Engineer: The target is a KTSC domain-containing protein from Alphaproteobacteria, or possibly one domain of it, and the binder is an antibody Fv.

Target: MEARIDTKEKWRNTMDRYPVTSSNLAEVGYDPELETLEVQFKSGGVYQYFNVTAVMYERLMSADSLGRYFNKEIKGHYPEAKL

Starting binder: VH: QVQLQESGPGLVKPSETLSLTCTVSGGSISDPRYAWGWIRQPPGKGLEWIGSIFTDGSTEYNPSLKSRVTISVDTSKNQFSLKMNSMTAADTAVYYCARILVYPGGYRRRPYYGNFDYWGQGTLVTVSS VL: QSALTQPPSVSGAPGQRVAISCTGSSANIGRKNSVHWYQQLPRTAPKLLIYGASARPSGVPDRFSGSQSGTSASLVITGLQPEDEADYFCQSYDSSSSSVVFGTGTKVTVL

Backbone model:
Amino acid sequence: MEARIDTKEKWRNTMDRYPVTSSNLAEVGYDPELETLEVQFKSGGVYQYFNVTAVMYERLMSADSLGRYFNKEIKGHYPEAKL
Amino acid sequence: QVQLQESGPGLVKPSETLSLTCTVSGGSISDPRYAWGWIRQPPGKGLEWIGSIFTDGSTEYNPSLKSRVTISVDTSKNQFSLKMNSMTAADTAVYYCARILVYPGGYRRRPYYGNFDYWGQGTLVTVSS
Amino acid sequence: QSALTQPPSVSGAPGQRVAISCTGSSANIGRKNSVHWYQQLPRTAPKLLIYGASARPSGVPDRFSGSQSGTSASLVITGLQPEDEADYFCQSYDSSSSSVVFGTGTKVTVL
Repeated sequence: MEARIDTKEKWRNTMDRYPVTSSNLAEVGYDPELETLEVQFKSGGVYQYFNVTAVMYERLMSADSLGRYFNKEIKGHYPEAKL
Repeated sequence: QVQLQESGPGLVKPSETLSLTCTVSGGSISDPRYAWGWIRQPPGKGLEWIGSIFTDGSTEYNPSLKSRVTISVDTSKNQFSLKMNSMTAADTAVYYCARILVYPGGYRRRPYYGNFDYWGQGTLVTVSS
Repeated sequence: QSALTQPPSVSGAPGQRVAISCTGSSANIGRKNSVHWYQQLPRTAPKLLIYGASARPSGVPDRFSGSQSGTSASLVITGLQPEDEADYFCQSYDSSSSSVVFGTGTKVTVL
């Protein structure tokens, strides 16, 4: 992560993300060292989900419906932060 | 449906360079969801990853082979290639190309490797005088 | 270099259950990496069998299952069939060497 001069919590580096095919998710990124999933929604919001293991990330990325899997298994089950 | 096919010589003399090409059909080699890899298997033995190339042209190589391996891509032909210098009898193996599902590497920009979902049929390379 | 350790062989009669272990280290099996499994039928290329520790690609029967815990993973075949006779390899990514690593391989024999 790069250093920032702004100390406000809201001002953070976003990670590189990959476009996905989903009705409600636009892009997804994942950092295994931080165990952090980052999601940009088609509605525009960007969220990070913490303590997401590599196994969970791979299950998400390989699911038949990425959006359904995310809503069922990730949303509301992990600590999160809006960016 | 994506298919991969290895091509190249089946016989290489000791100390010479192996050159193999993998032709990808049914999909684009430039698709950023994937990287492209070479794996080998000596007869009757296990699988050894040789290296991979990503859509941005960057490569990763098995540290034990890195000094003599080069992987490259030709997007106009939808192909990627392996060159391995200084071949010895220990390099006799079936060589596979494969597609690798990859994910963005978050803040580090390094790809996260997933699984090898499509493989070529393999080509036997014998190193013999 | 580093390989994931598997038993060299396992065997079972048709209908039985066999399990294949895949043992690694914290650098290659854990929270930061998934284990995948490949089936290699005689004289053929490997085929993806299990990914993300436990997920099955389309077309893989549910008698194949996988799990991952600690620094180990396991592939279980229930209802063993003659066509399951093959070599099985686990695979992960080793973060300490920045390398893809495969298991040593297990030959499954159907009696």

What is the site like?

Analyst: It combines hydrophobic side chains, including target M15, Y18, P32, L34 and Y57, with acidic ones such as D16 and E58. The starting antibody reaches it mostly through CDR-H3, the third binding loop of VH. Numbering is sequential along each chain. All structures and binding outcomes here are computed estimates, and none has been measured.

Engineer: Could R to K at VH position 33, with Y to Q at VH position 103, weaken the interaction?

Analyst: Yes, it is predicted to, so the starting design remains the baseline. There, VH R33 grazes target Y18, and VH Y103 rests against target Y57 and E58. The mutant cannot be placed reliably. Losing the aromatic ring is a plausible cause, but the two changes are not separated.

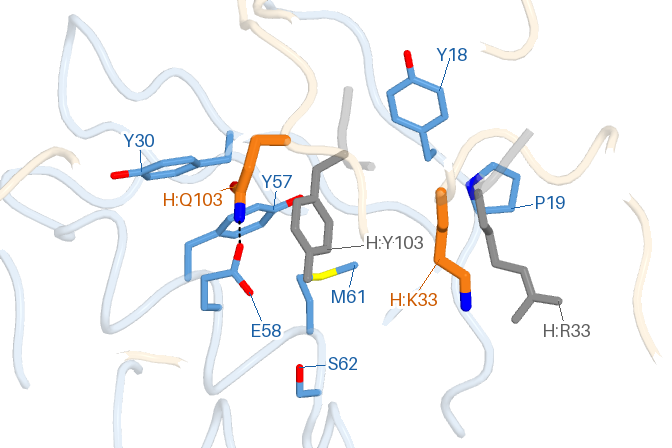
VH R to K at 33 and Y to Q at 103 near target Y18, Y57 and E58, with old side chains gray, new ones orange and target residues blue. Each close-up shows one of several predicted models, with close polar atoms joined by dashes; the description keeps to bonds found in a majority of the models.

Engineer: What do V to S at VH position 102 and F to L at VH position 116 do to affinity?

Analyst: They raise predicted affinity, and this mutant becomes the baseline. Neither position holds a steady target contact before or after. Elsewhere, VH L101 now meets target M61, VH R110 forms a salt bridge with target E33, and the VL G52 backbone hydrogen-bonds to target R59. The pair may act indirectly, by adjusting how the loop sits.

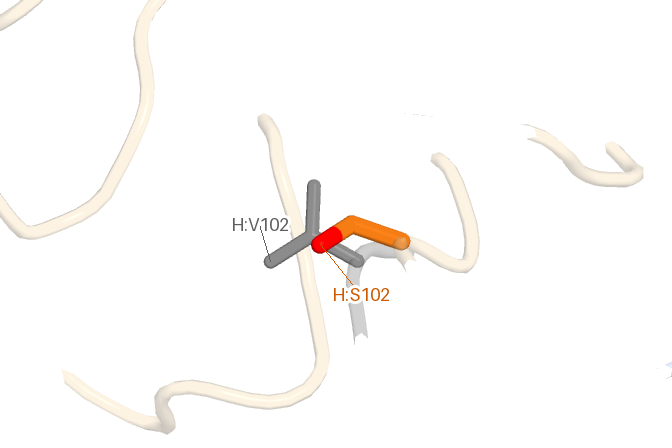
VH V to S at 102, with no target residue close enough to draw.

Engineer: What is your best estimate for L to D at VH position 101: stronger, weaker or preserved binding?

Analyst: Much weaker, by this estimate, so leucine stays. It lies against target M61, whereas the aspartate mutant has no dependable pose. A charged carboxylate probably suits that methionine poorly, especially near acidic target E58.

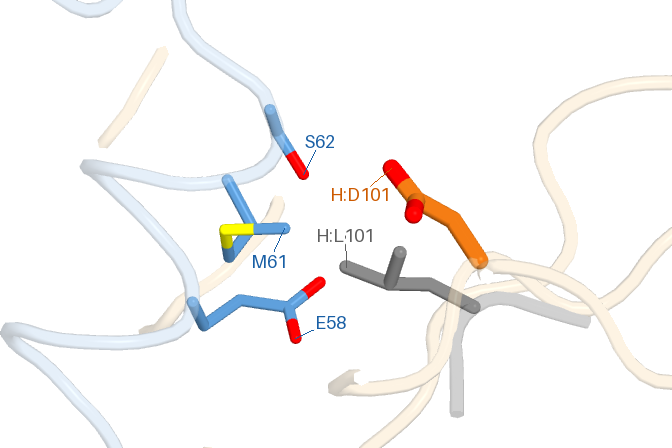
VH L to D at 101, laid onto the baseline pose beside target E58, M61 and S62.

Engineer: Could E to K at VH position 60 weaken binding?

Analyst: Yes, the prediction is weaker, and the baseline stands. Neither side chain at this CDR-H2 position steadily touches the target, so the contacts do not explain the loss.

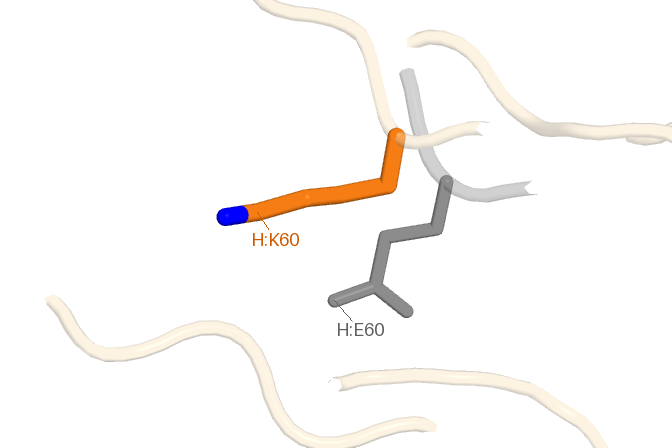
VH E to K at 60, with no target residue within drawing range.

Engineer: How do P to K at VH position 104 and G to T at VH position 114 affect affinity?

Analyst: They lower predicted affinity and are dropped. VH P104 nestles against target Y18, while lysine offers a backbone hydrogen bond instead. VH T114 presses on target E58, which glycine only brushes, and VH R108 gains contact with target E33. These additions may not repay the lost proline packing, though either change could be responsible.

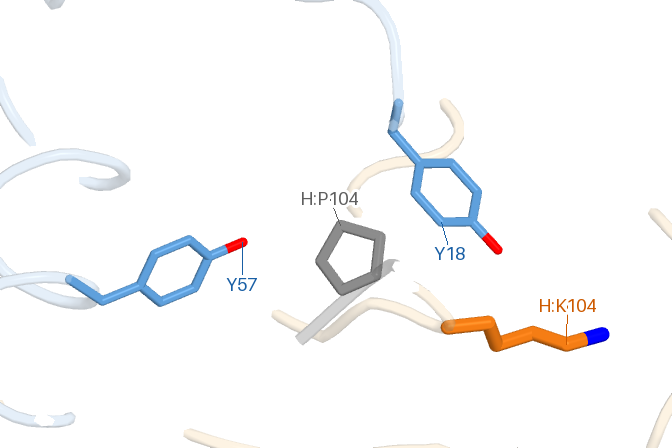
VH P to K at 104 beside target Y18 and Y57.

Engineer: What is your estimate for R to V at VH position 33 with H to R at VL position 36?

Analyst: Far weaker predicted binding, so neither is kept. In the baseline, VH R33 contacts target M61 and VL H36 contacts target E58. The mutant's placement is uncertain. Valine may be too short, or arginine too bulky despite its complementary charge.

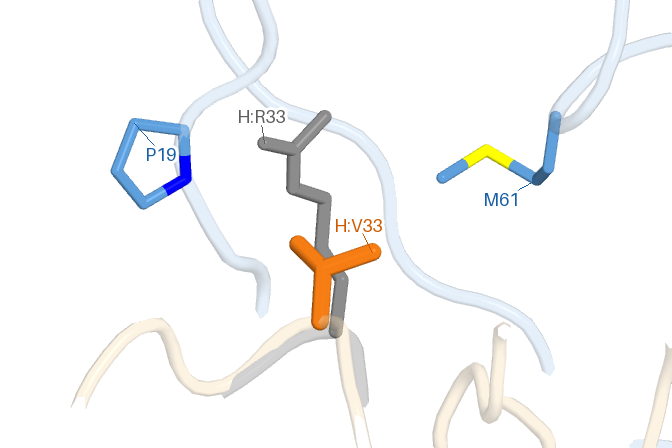
VH R to V at 33, overlaid on the baseline pose near target P19 and M61.

Engineer: Could P to R at VH position 111 and S to A at VL position 34 weaken the interaction?

Analyst: Unlikely; they are expected to strengthen it, and both enter the baseline. VH position 111 has no steady target contact either way. VL A34 still touches target V55, but gives up serine's hydrogen bond to that residue's backbone and its contact with target E58. Meanwhile, target Y18 gains packing from VH R33 and a hydrogen bond from the VH Y103 backbone, and VH P104 reaches target G29. A better fit elsewhere seems to outweigh the local losses.

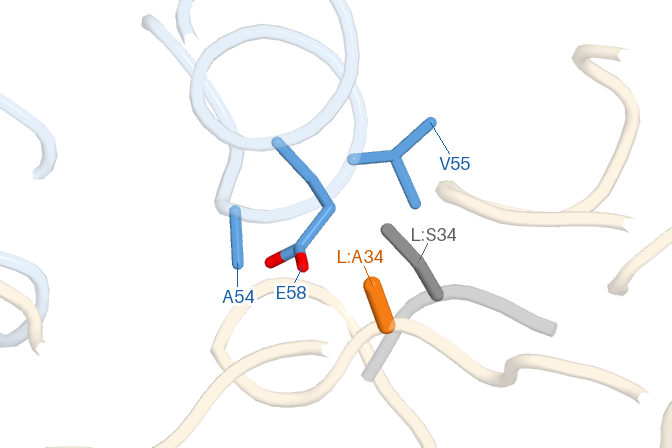
VL S to A at 34 beside target A54, V55 and E58.

Engineer: What do Y to F at VH position 103 and G to H at VH position 114 do to affinity?

Analyst: They lower it sharply in the prediction, and the baseline holds. VH Y103 lies against target Y30, Y57 and E58, hydrogen-bonding to the last. The mutant has no trustworthy pose. Phenylalanine lacks the hydroxyl for that bond, and histidine may crowd the space where glycine skims target E58.

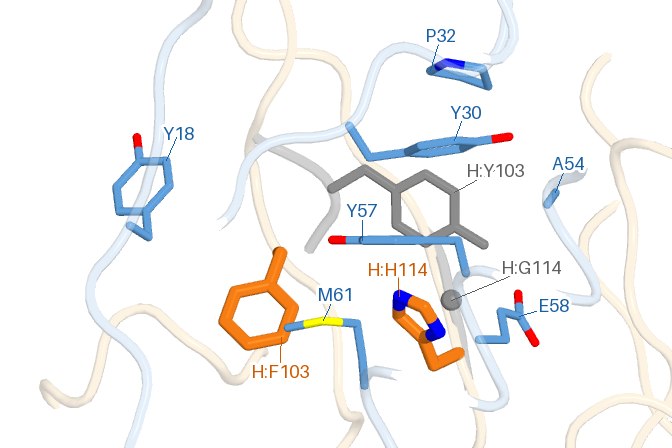
VH Y to F at 103 and G to H at 114 near target Y30, Y57 and E58.

Engineer: Would you estimate that K to M at VL position 32 strengthens, weakens or preserves binding?

Analyst: Weakens, by this estimate, so lysine remains. Both side chains touch target P32 and E33. With similar packing, the likely difference is lysine's positive charge beside the glutamate.

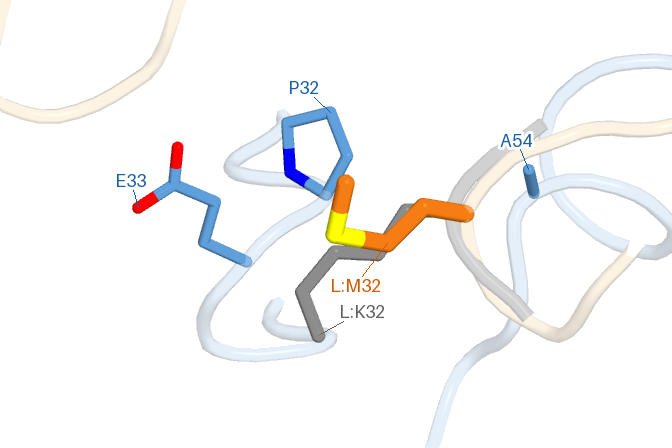
VL K to M at 32 beside target P32, E33 and A54.

Engineer: Could Y to F at VH position 107 and R to F at VH position 110 weaken binding?

Analyst: Yes, the predicted loss is large, and both are discarded. VH F107 keeps tyrosine's packing along target N13, T14, M15 and L34 and its backbone bond to target D31, but loses the hydrogen bond to target Q48. VH position 110 only grazes target E33 either way. Target Y18 also loses VH R33 packing and the VH Y103 backbone bond. The missing hydroxyl, the missing charge or both could matter.

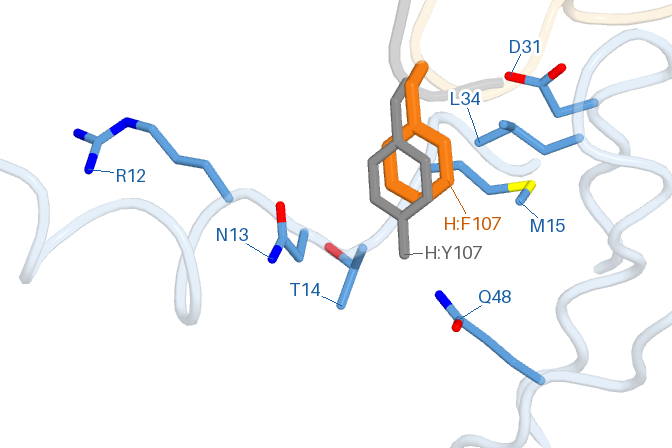
VH Y to F at 107 among target N13, T14, M15, D31, L34 and Q48.

Engineer: What happens to affinity with Y to L at VH position 103 and G to N at VH position 106?

Analyst: Modelled affinity falls, leaving the baseline unchanged. Leucine still meets target Y30 and Y57, but loses the hydrogen bonds to target Y18 and E58. Asparagine loses glycine's backbone pairing with target Y30 and merely brushes target D16. VH Y112 picks up a bond to target E58, apparently without making up the difference.

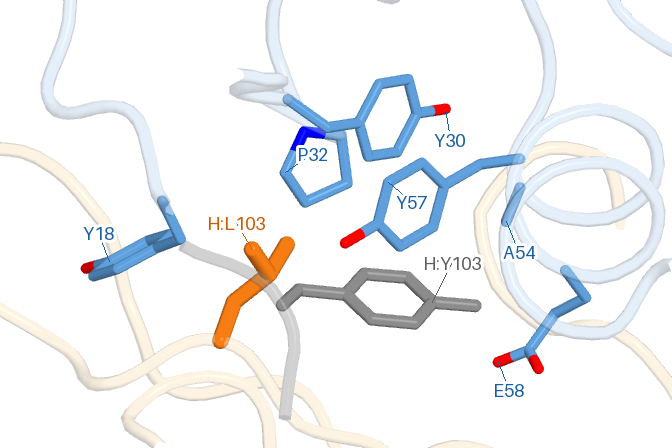
VH Y to L at 103 near target Y18, Y30, Y57 and E58.

Engineer: Your best estimate for P to W at VH position 32?

Analyst: Weaker predicted binding, so proline stays. This CDR-H1 proline sits against target Y18. Tryptophan keeps that contact, reaches target M61 and hydrogen-bonds to the target P19 backbone. However, VH R33 packing and the VH Y103 backbone bond to target Y18 disappear, suggesting that the large ring displaces its neighbours.

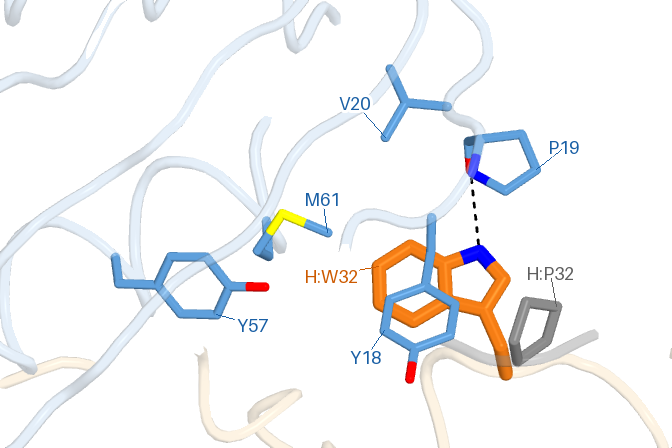
VH P to W at 32 near target Y18, P19 and M61.

Engineer: Could P to L at that same position weaken the interaction?

Analyst: Unlikely; it is predicted to stay similar, and the baseline keeps proline. Leucine also rests on target Y18, and VH L101 gains contact with target E58. A moderately sized hydrophobic residue seems tolerable here.

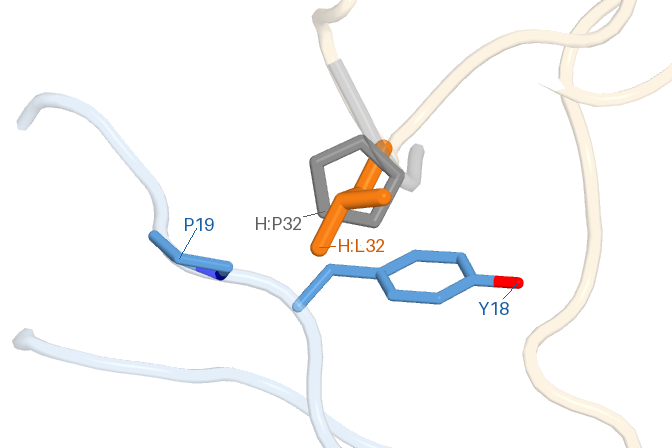
VH P to L at 32 beside target Y18 and P19.

Engineer: What do G to T at VH position 106 and Y to F at VH position 112 do to affinity?

Analyst: They greatly reduce computed affinity, and neither carries forward. Threonine loses the backbone pairing with target Y30. Phenylalanine still touches target P32 but cannot make tyrosine's hydrogen bond to target E33. VH Y107 also comes away from target N13, T14 and M15. A branched residue replacing glycine may distort the loop, though that change is not isolated.

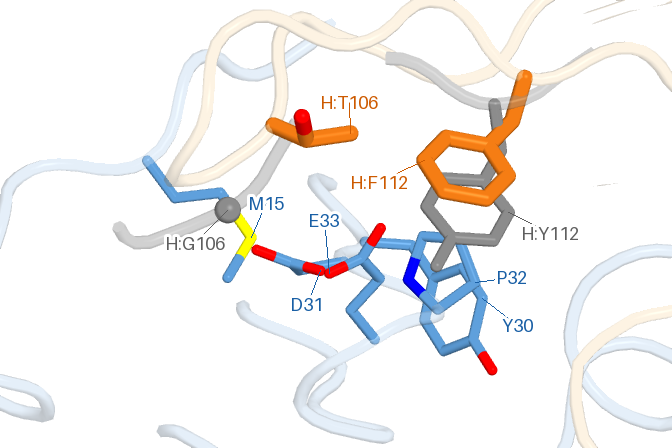
VH G to T at 106 and Y to F at 112 near target Y30, D31, P32 and E33.

Engineer: Does Y to F at VH position 113 strengthen, weaken or preserve binding, at your best estimate?

Analyst: Strengthens, by this estimate, making this mutant the baseline. Neither ring steadily contacts the target, but VH L101 and VL A34 gain packing against target E58, and VH S102 against target Y18. Removing the hydroxyl may help the loop settle.

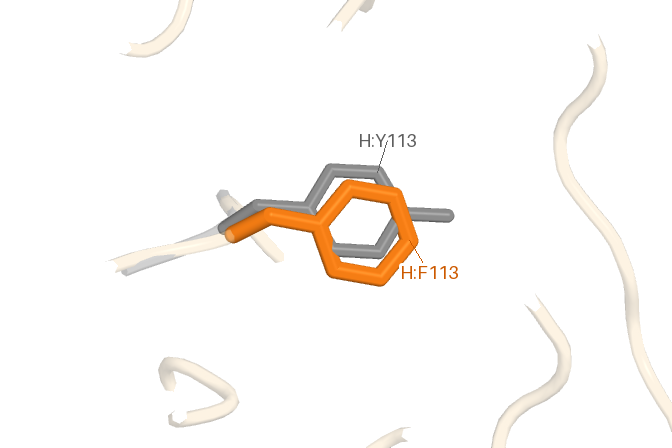
VH Y to F at 113, with no target residue near enough to show.

Engineer: Could P to D at VH position 104 and R to N at VH position 109 weaken binding?

Analyst: Yes, that is the prediction, so both are dropped. Aspartate trades proline's packing against target Y18, G29 and Y57 for a hydrogen bond to Y18, and brings a negative charge near target D16. Asparagine loses arginine's salt bridge to that same D16 and only skims target R4. Both poorer packing and poorer charge matching plausibly contribute.

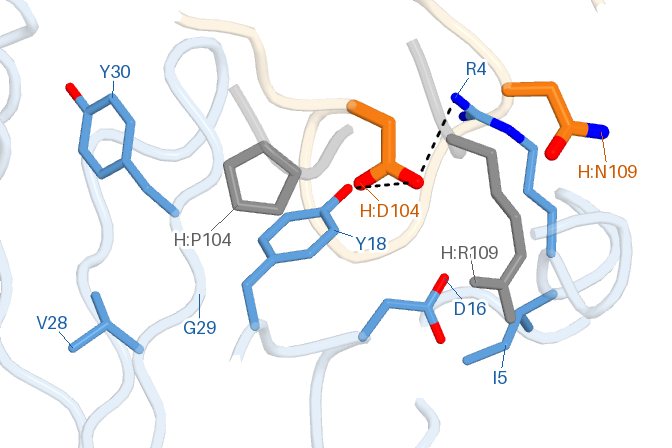
VH P to D at 104 and R to N at 109 near target R4, D16, Y18 and G29.

Engineer: What does P to H at VH position 104 do to affinity on its own?

Analyst: It lowers predicted affinity, so proline is retained. Histidine touches and hydrogen-bonds to target Y18, but no longer covers target G29 and Y57. VH P32, R33 and L101 also lose some packing. Since the lysine and aspartate mutants fare worse too, proline's compact, rigid ring seems to suit this spot.

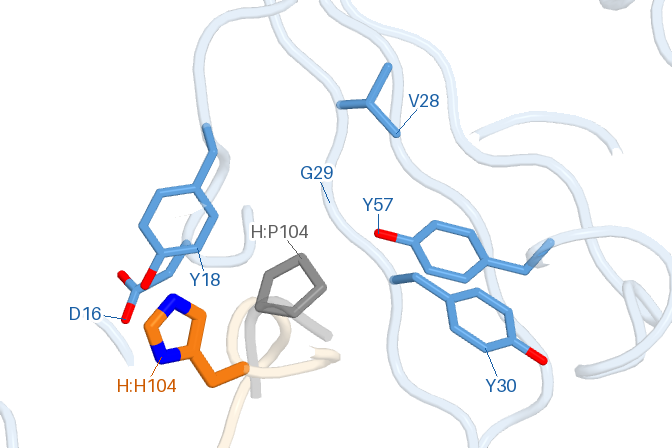
VH P to H at 104 near target Y18, G29 and Y57.

Engineer: Which design is best overall?

Analyst: The current baseline, with far better predicted binding than the start and a confidently modelled interface. It carries V to S at 102, P to R at 111, Y to F at 113 and F to L at 116 in VH, plus S to A at 34 in VL.

Final binder: VH: QVQLQESGPGLVKPSETLSLTCTVSGGSISDPRYAWGWIRQPPGKGLEWIGSIFTDGSTEYNPSLKSRVTISVDTSKNQFSLKMNSMTAADTAVYYCARILSYPGGYRRRRYFGNLDYWGQGTLVTVSS VL: QSALTQPPSVSGAPGQRVAISCTGSSANIGRKNAVHWYQQLPRTAPKLLIYGASARPSGVPDRFSGSQSGTSASLVITGLQPEDEADYFCQSYDSSSSSVVFGTGTKVTVL

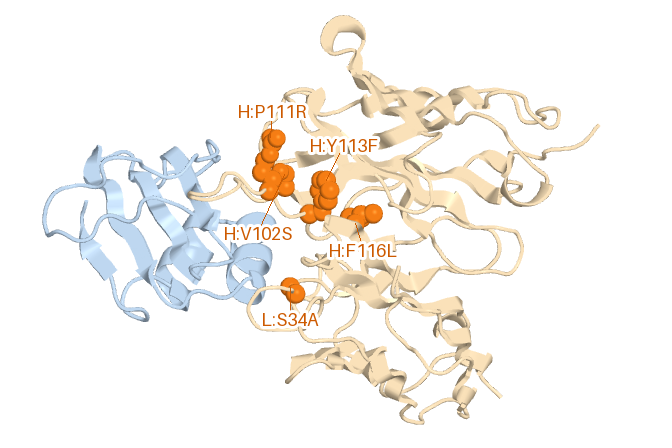
The whole final complex, with the target pale blue, the binder pale orange and side chains that differ from the start as orange spheres.

Engineer: So what does this target want from a binder?

Analyst: The predictions favor a closely fitted CDR-H3, with hydrophobic VH L101 against target M61 and compact VH P104 against target Y18, G29 and Y57. They also favor glycine at VH 106 for backbone pairing with target Y30, and tyrosines at VH 103, 107 and 112 that pack while hydrogen-bonding to target E58, Q48 and E33, respectively. The glycine and tyrosine preferences rest on paired changes, so they are less certain.

Around that core, they favor positive side chains near target acids: VH R109 at D16, VL K32 at E33 and VL R31 at E35. VH P32 and R33 cover target Y18, while VH N115, VL H36 and VL Y51 surround target E58.

The predicted gains come mostly from CDR-H3 positions with little direct contact, leaving that core intact. The predictions argue against a negative charge at VH 101, a very bulky residue at VH 32, removing the charge at VL 32, or trading proline's fit at VH 104 for extra hydrogen bonds.